# Substitutions in a minibinder against a Pseudomonas transglutaminase-like protein

The target was a transglutaminase-like domain-containing protein from Pseudomonas.

Target sequence: MAHELHQLLSVYEAAPVECDGFVRLAHTALVNAGIQHRCLFGRVSSSDGATVSPVHLWIELEDGSLVDYRARMWLGEVTTVPHGIFNPADFPEWRYEGVQVDVPVASSALVAILTAPMPVFA

Starting binder: NVEPIIYDERFAEFIRALRRLADENDKNPESIRKHVKKLFEDSGVDKDFEFILMQYLMYYVQQRRRRRRR

Co-folded model of the target and the binder:
Amino acid sequence: MAHELHQLLSVYEAAPVECDGFVRLAHTALVNAGIQHRCLFGRVSSSDGATVSPVHLWIELEDGSLVDYRARMWLGEVTTVPHGIFNPADFPEWRYEGVQVDVPVASSALVAILTAPMPVFA
Amino acid sequence: NVEPIIYDERFAEFIRALRRLADENDKNPESIRKHVKKLFEDSGVDKDFEFILMQYLMYYVQQRRRRRRR
């Protein structure tokens, strides 16, 4: 299951989007695939309280796994920061706290734009 | 259809202005996001246009921040 979801969602990893853009792309893919999930809005903090993310979005799957391909963008490119599809219990150093939000499905045109290379703005 | 919008010179000009403001003020990403959202409040701007603009701006801001942390 996790491998198949990774294949579905990892195609958006390189998209020039932040967490909300990623969640919207992933939400659209999960809706289209009929996979139950919730979109969450909140923050990610270290257990010692020293580090707190800015406002962040992620996905919670039916089995409690989280989807977050953008935590490392803010929290650091290190393996102790979660990335991809993971069980939050495996990352006790990090606490995900948020509330469910409605995320609109992206049209195929919007998906195409958000996943294409960003235009050059010289 | 939003594809023509991303090639519109007004869109490009707006992105460049927001990036310059972000570069000049070196503010944290959360503050930048809140400021830009306030600019679009009650503007009547197409929601997809605003969303694309926000992604292009915030991705730039995060990539600049990551380079500076090295």
């Amino acid at each position: 299951m996790a491998h198949e979801l990774h294949q579905l969602l990892s195609v958006y990893e390189a998209a020039p989007v932040e967490c909300d853009g990623f969640v919207r792309l992933a939400h659209t893919a999960l809706v289209n695939a009929g996979i139950q999930h919730r979109c969450l809005f909140g923050r990610v903090s270290s257990s010692d309280g020293a580090t707190v993310s800015p406002v962040h979005l992620w996905i919670e799957l039916e089995d409690g796994s989280l989807v977050d391909y953008r935590a490392r963008m803010w929290l650091g490119e290190v393996t102790t920061v979660p990335h991809g599809i993971f069980n939050p219990a495996d990352f006790p150093e990090w606490r995900y706290e948020g509330v469910q939000v409605d995320v609109p499905v992206a049209s195929s045109a919007l998906v195409a734009i958000l996943t294409a290379p960003m235009p050059v703005f010289a | 259809n939003v594809e023509p919008i991303i090639y519109d010179e007004r869109f490009a000009e707006f992105i460049r202005a927001l990036r310059r403001l972000a570069d000049e003020n070196d503010k944290n990403p959360e503050s930048i996001r809140k400021h830009v959202k306030k600019l679009f409040e009650d503007s009547g701007v197409d929601k997809d246009f605003e969303f694309i603009l926000m992604q292009y701006l915030m991705y730039y801001v995060q990539q600049r921040r990551r380079r500076r942390r090295r």

Every structure and outcome here came from prediction, with nothing measured at the bench.

## R16Y

R16, on the binder's first helix, lay against target F121 and A122. With tyrosine there, the mutant ranked worse than the starting design, which remained the current lead. It could not be placed reliably on the target, so no contacts were available to explain why.

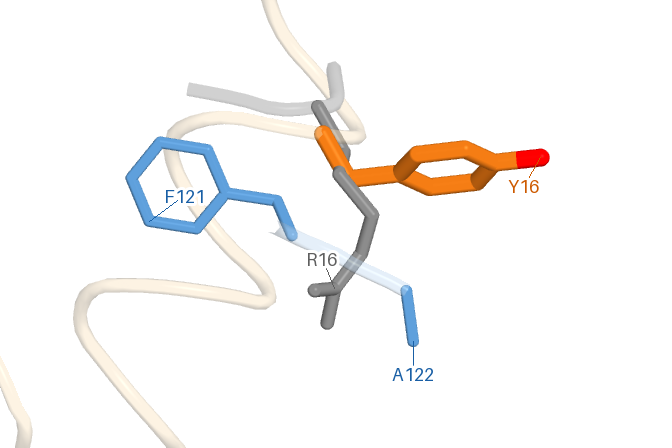
R16Y beside target F121 and A122, with the old side chain gray, the new one orange and target residues blue. These views use one predicted model apiece and draw its polar contacts as dashes; some don't hold up in repeat predictions, and the text doesn't count them.

## I15M/Q62L

Binder I15 touched target F121, while Q62, on the binder's third helix, hydrogen-bonded to target E18 and leaned on M73 and W74. The double mutant ranked better and became the current lead.

M15 still met F121, and L62 kept the same neighbors without the hydrogen bond. Binder R19 gained a hydrogen bond to the F121 backbone. Leucine plausibly suited the nonpolar M73/W74 surface, but neither substitution was tested alone.

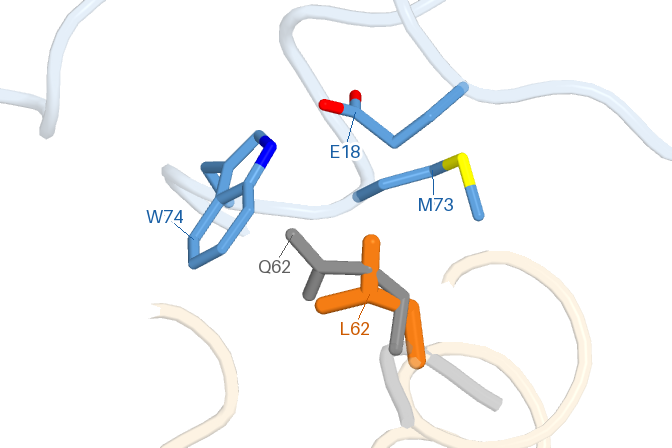
Q62L with target E18, M73 and W74.

## E30D

In the current lead, E30 on the second helix touched only target P54, having lost its initial salt bridge to target R43. Shortening it to aspartate gave a mutant that ranked better, and the substitution was carried forward.

D30 paired with R43, contacted target P54 and V55, and hydrogen-bonded to the V55 backbone. Nearby, binder R33 regained a salt bridge to target D20. The shorter side chain probably held its carboxylate where it could meet both arginine and backbone.

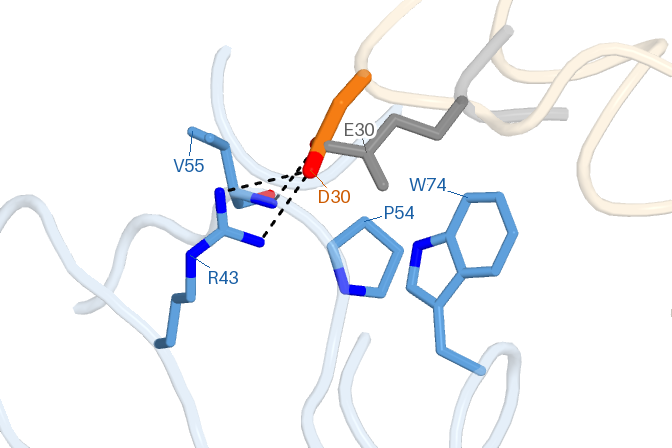
E30D with target R43, P54, V55 and W74.

## D48E

Binder D48, on the third helix, formed a salt bridge with target R24 and touched L110. Lengthening it to glutamate ranked worse. E48 kept L110 but lost R24, and binder E3 and Y7 came away from target I113 and P119. The extra methylene may have fitted poorly here, despite the unchanged charge.

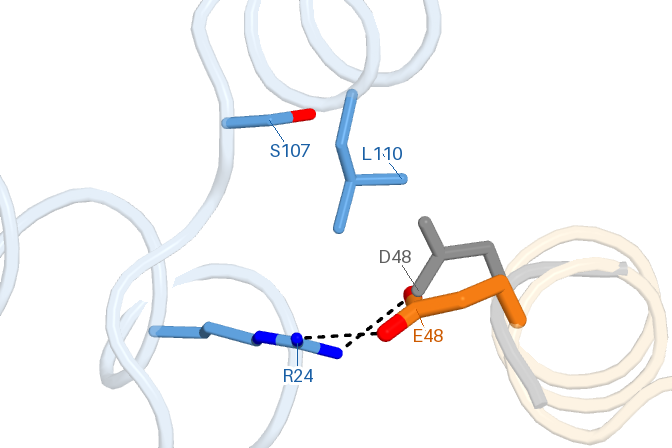
D48E with target R24, S107 and L110.

## A12H

A12, on the binder's first helix, only grazed target F121. The histidine mutant ranked about the same and was not kept. H12 made fuller contact with F121, but binder Y7 lost target P119 and binder D48 lost its bridge to target R24, so gain and losses may have cancelled.

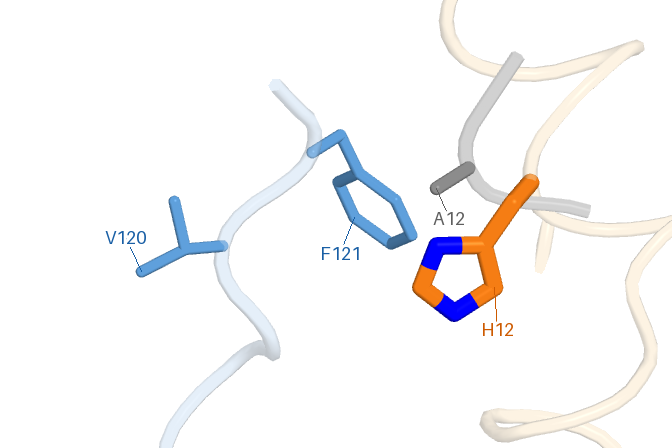
A12H with target V120 and F121.

## D30T/R65A

Binder D30 engaged target R43, P54 and V55, and binder R65 rested on target W74. Replacing both ranked worse than the current lead.

T30 merely brushed P54 and W74, A65 had no lasting contact, and binder R33 lost its bridge to target D20. Threonine cannot form aspartate's salt bridge, a likely cost, although the loss of R65 could also have contributed.

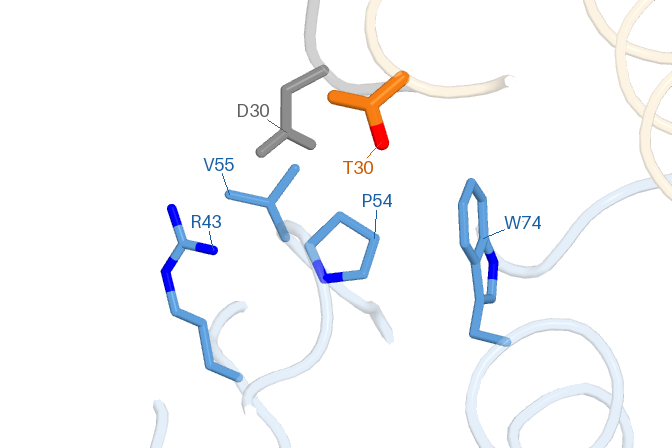
D30T with target R43, P54, V55 and W74.

## A12L

Binder A12, at the fringe of target F121, was next changed to leucine. This mutant ranked worse. L12 reached F121, but binder F11 lost that ring and binder Y7 lost target P119. As with histidine, a larger residue gained one contact while others went, and leucine may have crowded out a useful aromatic neighbor.

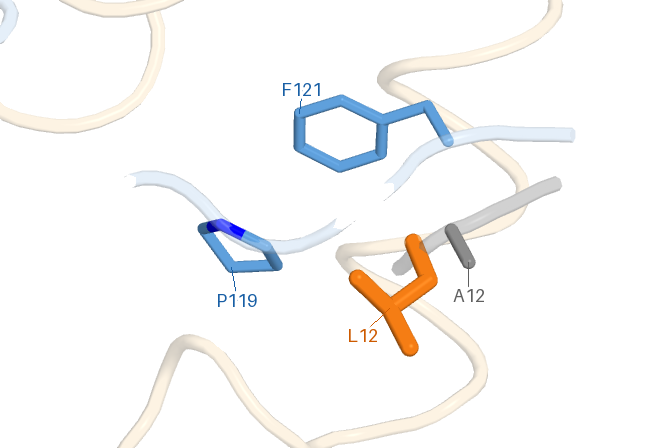
A12L with target P119 and F121.

## V61P

V61 sat within the binder's third helix, making marginal contact with target W74. Proline there ranked far worse, and no dependable binding arrangement emerged. Lacking a backbone amide hydrogen, proline probably disrupted the helix that carried most of the interface.

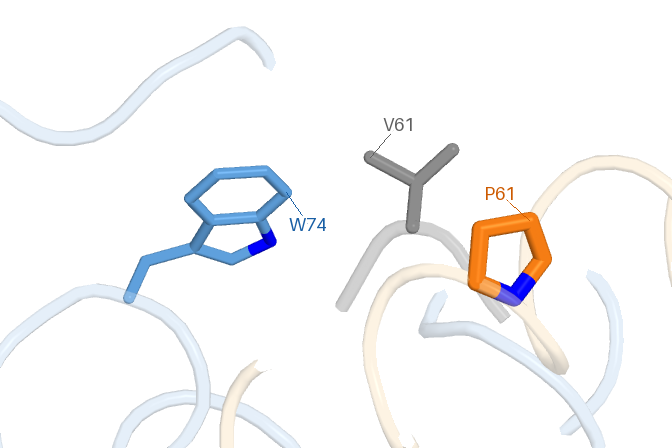
V61P with target W74.

## D30N/I52M/Q63V

Binder D30 held target R43 and the V55 backbone, binder I52 nestled against target L110 and I113, and binder Q63 skimmed target M73. The triple mutant ranked far worse. Its position on the target was uncertain, leaving no contacts to inspect. Losing the charge at position 30 would fit the threonine result, but a poorly fitting methionine or a helix-weakening valine could equally be responsible.

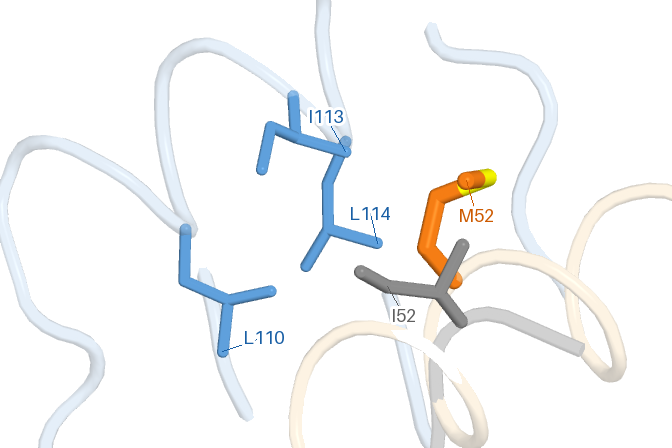
I52M with target L110, I113 and L114.

## R16F/R19F

Both binder arginines lay against target F121, and exchanging them for phenylalanines ranked worse. F16 touched target A122 instead, F19 stayed on F121, and binder Y7 and Y59 lost target P119 and M118, respectively. This stretch of the first helix may prefer polar side chains, consistent with R16Y, though the two effects could not be separated.

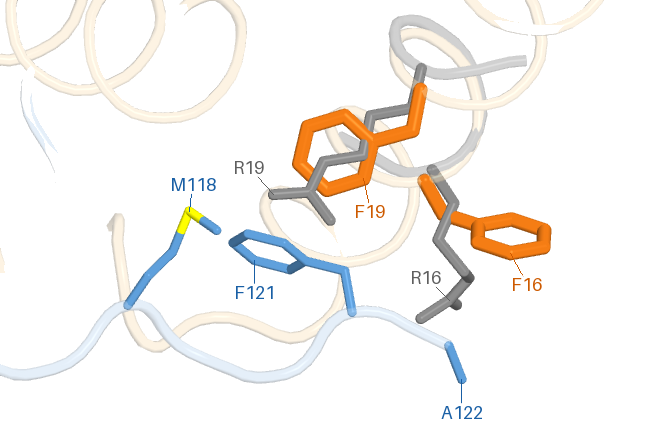
R16F/R19F with target M118, F121 and A122.

## Y59R

Y59, on the binder's third helix, covered target P16, V17 and M118. The arginine mutant ranked far worse.

R59 kept P16, hydrogen-bonded to the V17 backbone and formed a salt bridge with target E18, but it also came close to the target's positively charged R70. Binder R33 lost its own bridge to E18, and binder Q55 lost contact with target G21 and L114. Repulsion and lost packing probably outweighed the new polar bonds.

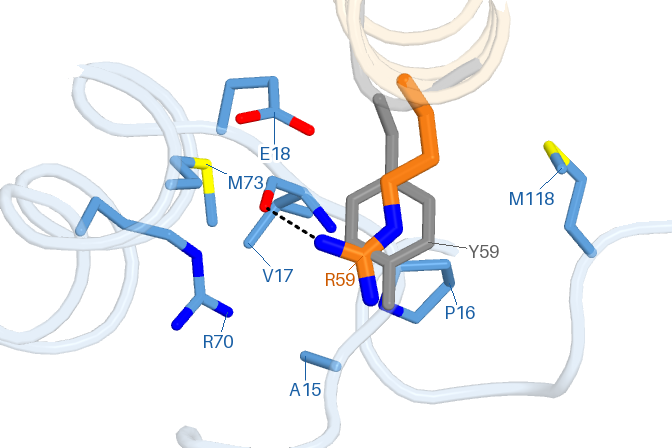
Y59R with target A15, P16, V17, E18, R70, M73 and M118.

## V2M/R16I/F51E

Binder V2 brushed target I113, binder R16 touched target F121, and binder F51 lay across target G21, R24 and L114. Together these substitutions ranked far worse, with no trustworthy model of the complex. Putting a carboxylate into a site occupied by an aromatic ring was a plausible cause, but F51E was not isolated, and other mutants lacking R16 had also fared poorly.

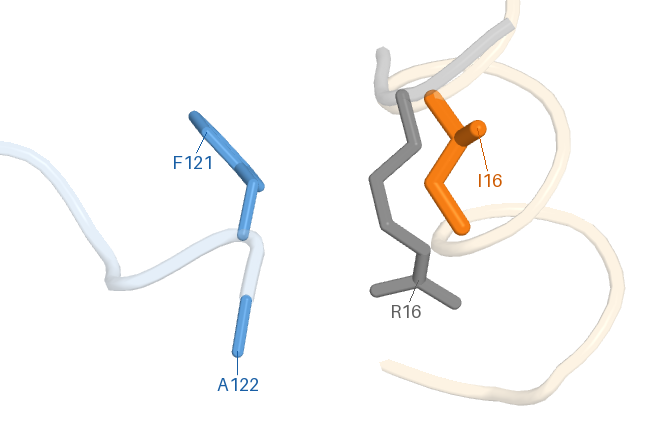
R16I, laid onto the earlier design's pose, with target F121 and A122.

## N1S/M15F/R70Q

Binder M15 touched target F121, whereas the binder's terminal residues, N1 and R70, had no persistent partners. This mutant ranked better and took over as the current lead.

F15 contacted target M118 as well as F121, while S1 and Q70 stayed unengaged. Binder R19 traded its packing against F121 for hydrogen bonds to the backbone of target F121 and A122, and binder Y56 gained target P16. Binder R16 left F121, and binder D48 lost its bridge to target R24. The new ring seemed the likeliest contributor, though the terminal changes could not be excluded.

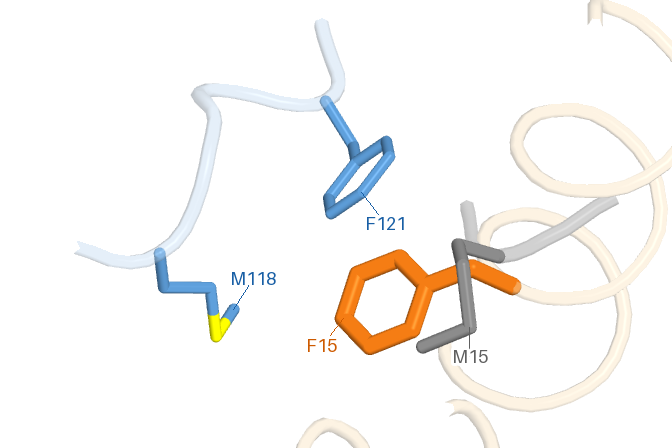
M15F with target M118 and F121.

## V2I/E3F

In the binder's N-terminal loop, V2 now had no stable contact and E3 rested on target I113. The ranking was essentially unchanged by the pair, so the current lead stood. I2 took up I113 while F3 only grazed it, apparently swapping one contact for a similar one.

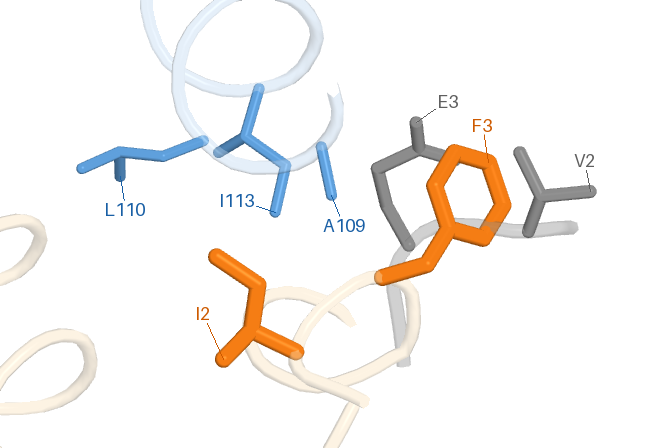
V2I/E3F with target A109, L110 and I113, the old binder laid onto the new pose.

## D48E again

By now binder D48 touched only target L110. Glutamate once more ranked worse. E48 retained L110, binder F15 lost target M118, and binder R19 regained packing against target F121. With no R24 salt bridge to lose this time, that bridge could not explain both results. The longer side chain may instead have shifted how the binder sat.

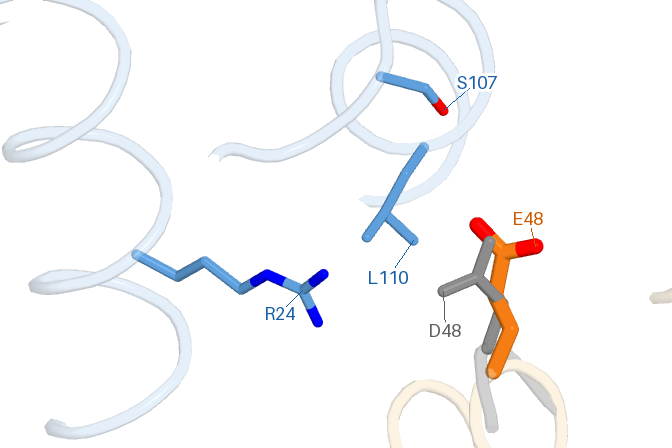
D48E in the later design, with target R24, S107 and L110.

## F11Y/F15M/R66K

Binder F11 and F15 both met target F121, with F15 also reaching M118, while binder R66 touched target M73 and paired with E77. The mutant ranked worse.

Neither Y11 nor K66 held a steady contact, M15 reached only F121, and binder R19 lost its hydrogen bonds to the target backbone. These conservative-looking changes seemed to loosen separate parts of the interface, and their shares of the loss were unresolved.

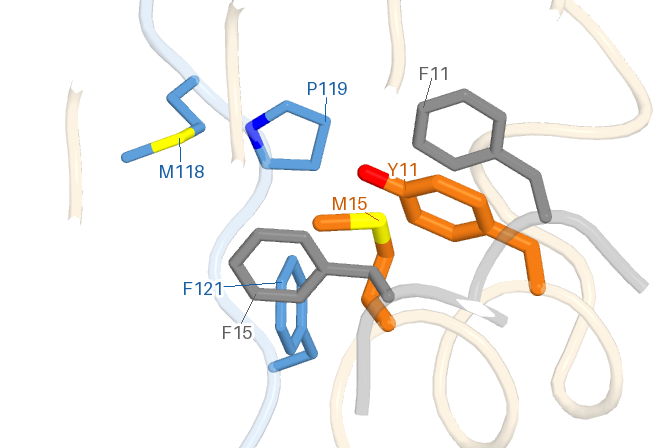
F11Y/F15M with target M118, P119 and F121.

## N1S/I15F/E30D/Q62L/R70Q

The best design overall carried these five substitutions. It ranked far better than the start, and its interface was predicted with confidence.

Final binder: SVEPIIYDERFAEFFRALRRLADENDKNPDSIRKHVKKLFEDSGVDKDFEFILMQYLMYYVLQRRRRRRQ

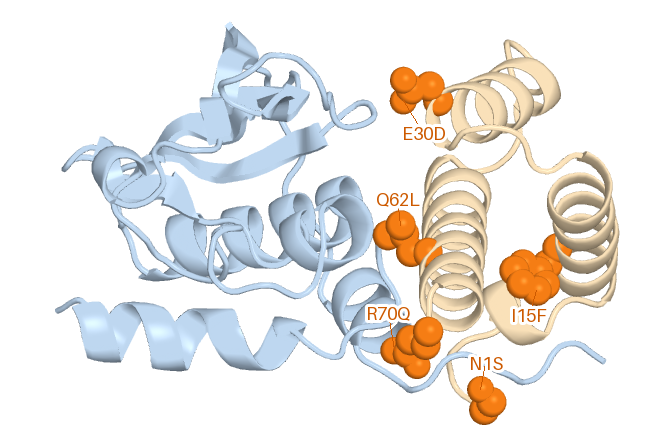
The final complex, with the target pale blue, the binder pale orange and side chains that differ from the start as orange spheres.

## What this target wanted from a binder

The predictions favored a largely nonpolar face on the binder's third helix. Its F51 and I52 covered the target helix bearing L110, I113 and L114, its Y56 and Y59 met the target loops around P16 and M118, and its L62 lay against target M73 and W74. Among them, binder Q55 supplied hydrogen bonds around target D20, while binder R65 and R66 reached target W74 and E77. On the first helix, the favored arrangement surrounded target F121 with aromatic F11 and F15, a small A12, and R19 bonding to the target backbone.

The clearest single gain came from aspartate at binder position 30, facing target R43 and the V55 backbone, with binder R33 nearby pairing with target E18 and D20. Aspartate also outranked glutamate at binder position 48.

The predictions disfavored proline within the third helix, arginine at binder position 59, leucine at 12 and tyrosine at 16. Mutants that neutralized D30, charged F51 or put other hydrophobic residues at 16 also ranked worse, although those substitutions were seen only in combinations.